Researcher: The target is a deazaflavin-dependent oxidoreductase of the nitroreductase family, from Micrococcales.

Target sequence: MTETDDEVVAAFRAGRTPPGMHADRLLLLTTTGRRSGDRHTSPLMRLPLPDADHVVASANASPRHPQWFRNLQVDPLVHVEVLGEEYDAVAQVLTHDEHDSAWDWILQFAPFFAEHQAGVDRTIPVVRLDRARPGEPAQGAR

Starting nanobody: QVQLQESGGGLVQPGGSLRLSCAASGTIPLGLILGWYRQAPGKERELVASIDLSGNTFYAESVEGRFTISRDNVKNTLYLQMNSLKPEDTAMYYCRDEQSGSWGQGTQVTVSS

The predicted pose of the binder on its target:
């Protein structure tokens, strides 16, 4: 599984969209490890809502949050690679009405997330990736 | 362009088993999230099971404990092992690559009493 993630990351960075992946729906998220400070890159489904790219911390309806989500809760400064561009972002974990509004949009795009949410006790987080200015420290808000 | 092709459907008695396969072209694994869906006559297509690159699985309540989804990332193949089949499992079964939105052509499963 980890080797497969590395293969997807390498292919995308080399300008080769993996055969089973729609290029404009792929996002590479690089987070910083909580203890080591090591960078970790995860290939995720890109959800390009009108205001920003979003990602969903479902891990296919796992009962626990994925590691990349736990990393960005500690250090919200992340790096984003999508088709045709890359940028630094401040990750914003959506709550309340913002979460619900984004979730409704996401379900139109990827309705399988409704079944994921029904299958777990945790609220599946939605993360908005707000573009950061170069060198800007993470401060929890735009 | 990825083509998805299902196989393994057929006619089976209640309590029987079938194994569905979904193959894709290419040397890189199928997408981030793969799913099996089914559609019975007159009903909407519904998610049955899904699996991600890490092997995390999800099952609809109606099939949990009876169906097993798996993927072979070397062969670029998705599987659905279906045990203890019931008449209500009768449907056209489709694989889907959730990242690309691509569908397979479908394979019929018929469980006759």

Modeller: All structures and binding effects here are computed predictions, and none is measured.

Researcher: Numbering each chain sequentially, what do p.Glu98Lys and p.Ser100Gln do in the binder's CDR3?

Modeller: The starting design has no reliable placement, so neither old residue has assignable contacts. Predicted affinity is lower with the pair. The variant's placement is also uncertain, leaving no structural explanation.

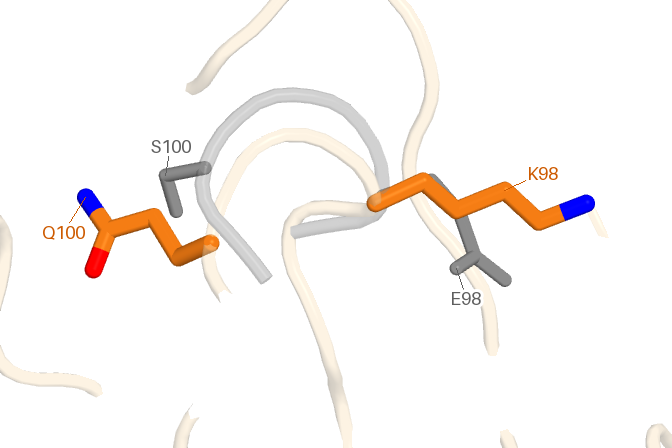
The binder's p.Glu98Lys and p.Ser100Gln, with the old binder laid onto the new pose and no target residue close enough to draw; close-ups show old side chains gray, new ones orange and target residues blue. Dashes in these pictures mark polar contacts in a single prediction; the text goes by what most predictions agree on, which may be fewer bonds.

Researcher: What about p.Ile33Tyr in CDR1, with p.Asn56Arg and p.Phe58Leu in CDR2?

Modeller: These positions also begin without defined partners. Predicted affinity is higher, and this variant becomes the running best. Tyr33 nestles against the target's Met45, Asn60, Phe112, Phe113 and His116. Arg56 meets the target's Ala59 and hydrogen-bonds through its backbone to Asn60, while Leu58 rests on the target's Ala61 and His116. Tyrosine plausibly suits that aromatic patch, but the three mutations share the credit.

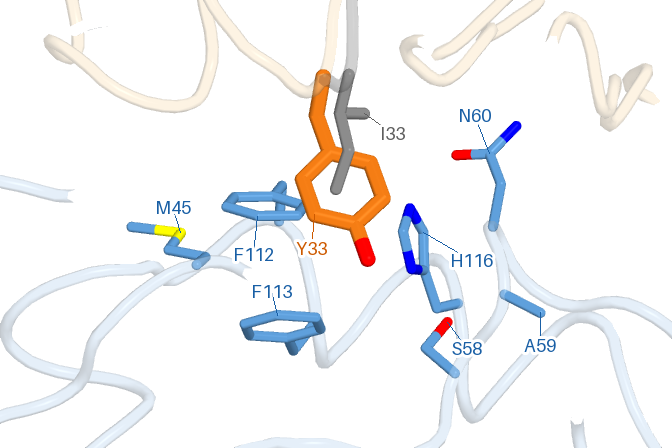
The binder's p.Ile33Tyr beside the target's Met45, Asn60, Phe112, Phe113 and His116.

Researcher: With those carried forward, how does p.Gln99Phe fare?

Modeller: Gln99, in CDR3, lies against the target's His22, Arg25 and Met45, with both its backbone and side chain hydrogen-bonding to Arg25. The mutation leaves predicted affinity much lower and the pose uncertain. Phenylalanine cannot replace the amide's bond to the target backbone, which may be the cost.

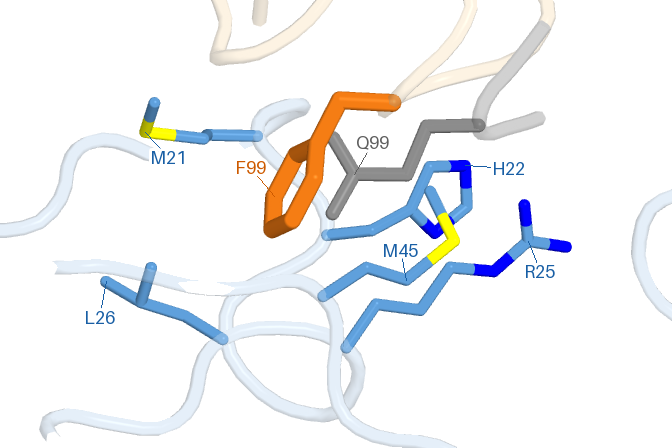
The binder's p.Gln99Phe near the target's His22, Arg25 and Met45.

Researcher: And p.Ser54Glu with p.Glu98Ile?

Modeller: Ser54, in CDR2, hydrogen-bonds to the target's Asp5, and Glu98 leans on the target's Phe112. Predicted affinity is far lower, with no dependable pose. Glutamate could repel Asp5, though the pairing prevents blaming either mutation alone.

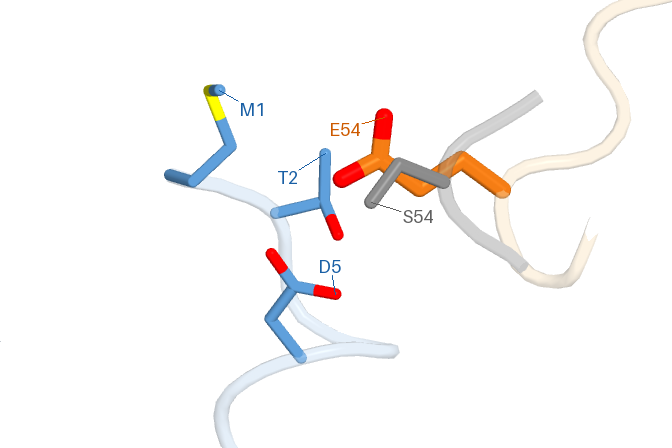
The binder's p.Ser54Glu near the target's Met1, Thr2 and Asp5.

Researcher: What happens with p.Ile51Leu?

Modeller: Ile51, in CDR2, only grazes the target's Asn60. Predicted affinity comes out much lower, and the binder has no clear placement. So faint a contact doesn't explain this; isoleucine's shape may support the nanobody's own fold.

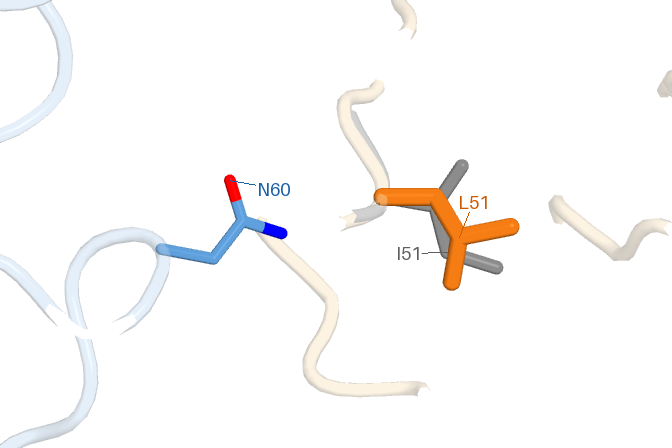
The binder's p.Ile51Leu near the target's Asn60.

Researcher: How about p.Ser54Phe, p.Gln99Val and p.Ser100Glu together?

Modeller: Ser54 bonds to the target's Asp5, Gln99 bonds to its Arg25, and Ser100 brushes its His22 and Arg25. This combination has far lower predicted affinity and no settled pose. Neither phenylalanine nor valine offers a side-chain hydrogen bond, a plausible cause, but the individual effects are unresolved.

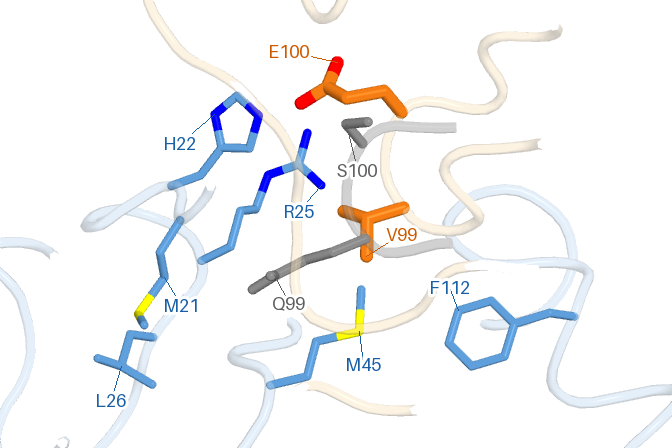
The binder's p.Gln99Val and p.Ser100Glu near the target's His22, Arg25 and Met45.

Researcher: In CDR1, what comes of p.Thr27Gln and p.Pro29Val?

Modeller: Thr27 has no consistent partner, while Pro29 skims the target's Pro18, Gly20, Met21 and His22. Here predicted affinity is higher, so both mutations enter the running best. Gln27 also lacks a lasting contact, but Val29 sits against the target's Pro19. Replacing proline frees a backbone NH and may let the loop fit better, although a contribution from Gln27 remains possible.

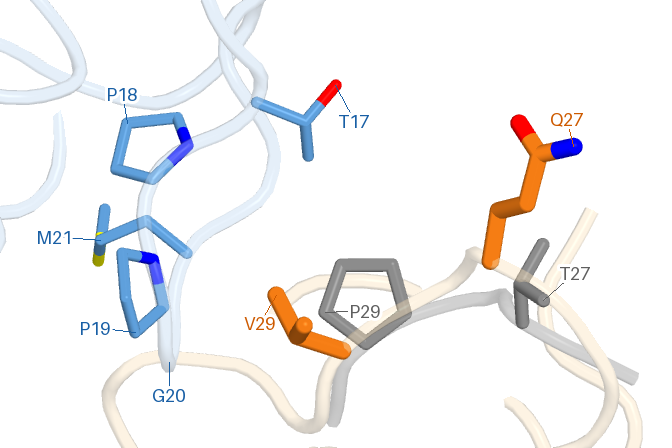
The binder's p.Pro29Val and p.Thr27Gln near the target's Pro18, Pro19, Gly20 and Met21.

Researcher: What does p.Glu98Val do by itself?

Modeller: Glu98 still rests against the target's Phe112. Valine gives much lower predicted affinity, and the placement becomes unreliable. An aromatic neighbour evidently doesn't guarantee a preference for a hydrophobic residue. Glutamate's length, charge or effect on CDR3 shape may matter, which would also fit the lysine and isoleucine variants.

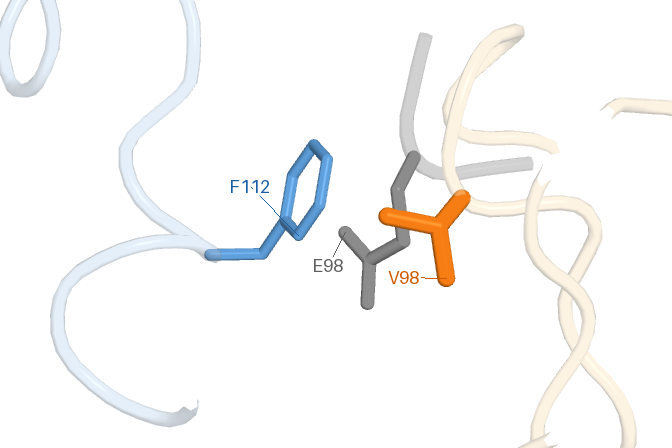
The binder's p.Glu98Val beside the target's Phe112.

Researcher: And p.Gly31Lys, p.Leu32Ile and p.Leu58Phe?

Modeller: In CDR1, Gly31 lightly touches the target's Gly20 and Met21, and Leu32 fits against its Met21, Leu44 and Met45. Leu58 contacts the target's Ala61 and His116. Together they make predicted affinity lower. Lys31 only brushes Met21, Ile32 shifts to the target's Leu26, Pro43 and Met45, and Phe58 adds the target's Asn60 and Glu115. Meanwhile the binder's Tyr33 loses the target's Phe113, so the new contacts may come at the expense of the aromatic fit.

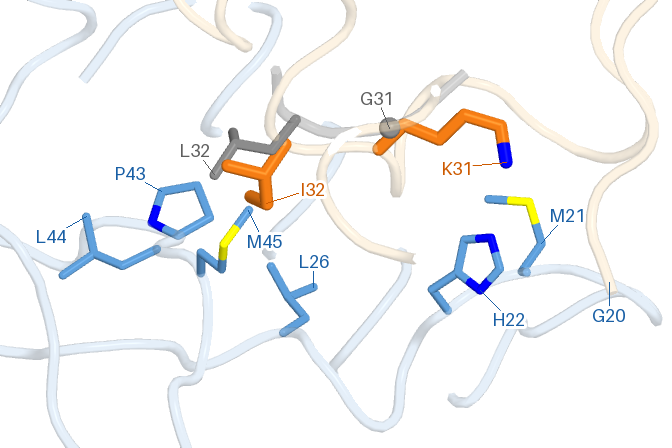
The binder's p.Leu32Ile and p.Gly31Lys near the target's Met21, Leu26, Pro43, Leu44 and Met45.

Researcher: What is predicted for p.Leu30Ser?

Modeller: Leu30, in CDR1, makes only glancing contact with the target's Met21. With serine, predicted affinity is far lower and no convincing pose emerges. The contacts don't account for that, though leucine might brace the loop.

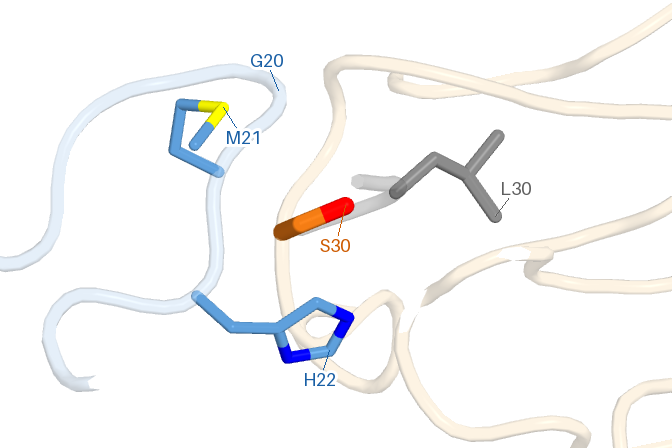
The binder's p.Leu30Ser, laid onto the earlier design's pose, near the target's Gly20, Met21 and His22.

Researcher: How do p.Ile28Thr, p.Val29Asn and p.Ile51Tyr fare?

Modeller: Ile28 has no stable partner, Val29 lies on the target's Pro19, and Ile51 grazes its Asn60. Much lower predicted affinity results, along with an uncertain pose. Polar side chains may suit the proline-rich target loop poorly, but position 51 is already sensitive and could explain the loss.

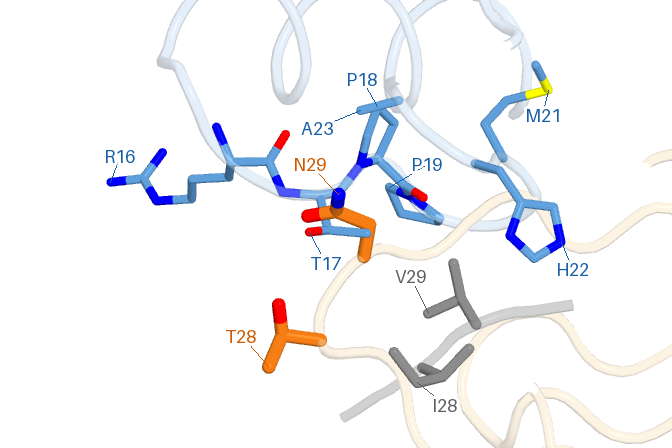
The binder's p.Val29Asn and p.Ile28Thr, laid onto the earlier design's pose, near the target's Pro18, Pro19 and Met21.

Researcher: What about p.Leu30Ile?

Modeller: This replaces the same leucine at the edge of the target's Met21. Predicted affinity is again far lower, without a trustworthy placement. Since isoleucine is also hydrophobic, I infer that leucine's particular shape matters, perhaps within CDR1 itself.

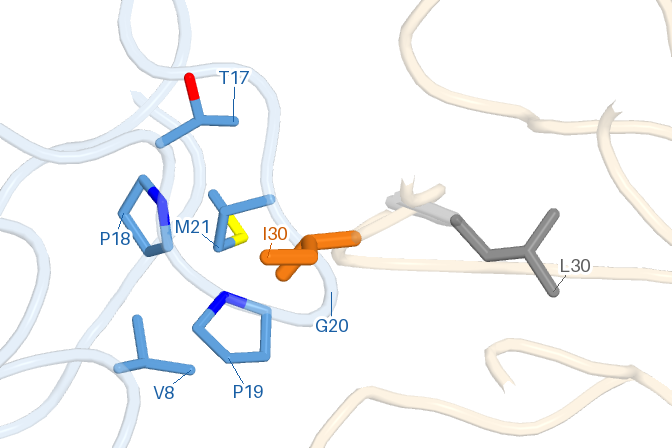
The binder's p.Leu30Ile, laid onto the earlier design's pose, near the target's Pro19, Gly20 and Met21.

Researcher: And p.Ser54Arg?

Modeller: In the current running best, Ser54 just reaches the target's Thr2 and Asp5. Predicted affinity is much higher, and this variant takes over as the running best. Arg54 forms a salt bridge with Asp5 and lies against the target's Met1. A long, positive side chain probably complements that acidic site, something neither glutamate nor phenylalanine offers.

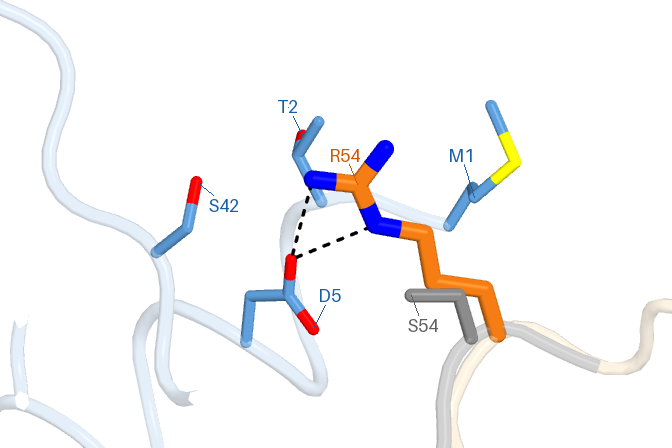
The binder's p.Ser54Arg beside the target's Met1, Thr2 and Asp5.

Researcher: With Arg54 kept, what does p.Tyr33Leu do?

Modeller: Tyr33 contacts the target's Asn60, Phe112, Phe113 and His116. Leucine brings lower predicted affinity. It keeps Asn60 and Phe112 but loses Phe113 and His116. The binder's Leu32 also loses the target's Met45, and Arg54 loses Met1. The larger aromatic ring seems to fill this patch and help seat the rest of the binder.

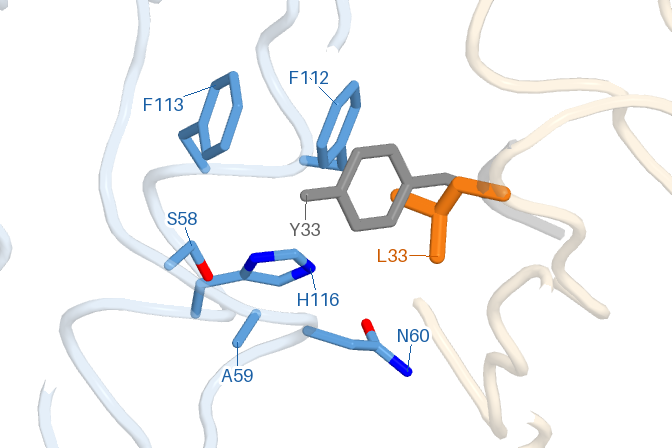
The binder's p.Tyr33Leu beside the target's Asn60, Phe112, Phe113 and His116.

Researcher: What about p.Leu58Phe with p.Gln99Phe?

Modeller: Leu58 rests on the target's Ala61 and His116. Gln99 now bonds through its side chain to the backbone of the target's Met21, and through its own backbone to Arg25. For this pair, predicted affinity is far lower. Phe58 trades His116 for the target's Glu115. Phe99 keeps the Arg25 bond and presses against the target's Arg25, Leu26 and Met45, but loses the Met21 bond.

Elsewhere, the binder's Glu98 gains a backbone bond to Arg25, Leu32 swaps the target's Met45 for Pro43, and Tyr33 loses the target's Phe113. The added contacts apparently cannot offset the lost amide bond and disturbed fit, though the two mutations' effects aren't separable here.

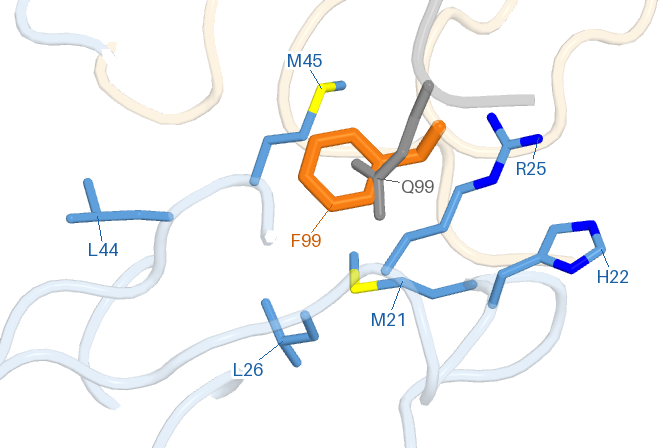
The binder's p.Gln99Phe near the target's Met21, Arg25, Leu26 and Met45.

Researcher: Which design is best overall?

Modeller: The one carrying p.Thr27Gln, p.Pro29Val, p.Ile33Tyr, p.Ser54Arg, p.Asn56Arg and p.Phe58Leu. Its predicted affinity is far higher than the starting design's, with moderate confidence in the modelled interface.

Final sequence: QVQLQESGGGLVQPGGSLRLSCAASGQIVLGLYLGWYRQAPGKERELVASIDLRGRTLYAESVEGRFTISRDNVKNTLYLQMNSLKPEDTAMYYCRDEQSGSWGQGTQVTVSS

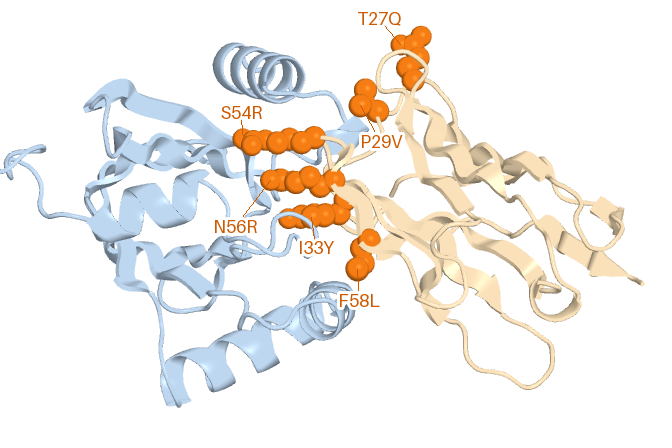
The whole final complex, with the target pale blue, the binder pale orange and side chains that differ from the start as orange spheres.

Researcher: What does this target want from a binder?

Modeller: The predictions favor an aromatic residue at binder position 33, against the target's Phe112, Phe113 and His116, and a long positive side chain at 54, paired with the target's Asp5. They also favor glutamine at 99, bonding to the target's backbone, and glutamate at 98 beside its Phe112.

Hydrophobic residues support these anchors, though their individual contributions are untested. The binder's Ile28 and Val29 meet the target's Pro19 and Pro18, with Val29 also bonding backbone to backbone with Gly20. Leu32 covers the target's Met21, Leu26, Leu44 and Met45, and Leu58 meets its Ala61 and His116. The binder's Ser50 and the backbone of Arg56 hydrogen-bond to the target's Asn60.

The predictions disfavor hydrophobic replacements at binder positions 98 and 99, and shrinking Tyr33 to leucine. More tentatively, they argue against an acid at 54 or phenylalanine at 58. They favor leaving Leu30 and Ile51 alone: both have little contact with the target, yet even swapping leucine and isoleucine there makes predicted affinity much lower.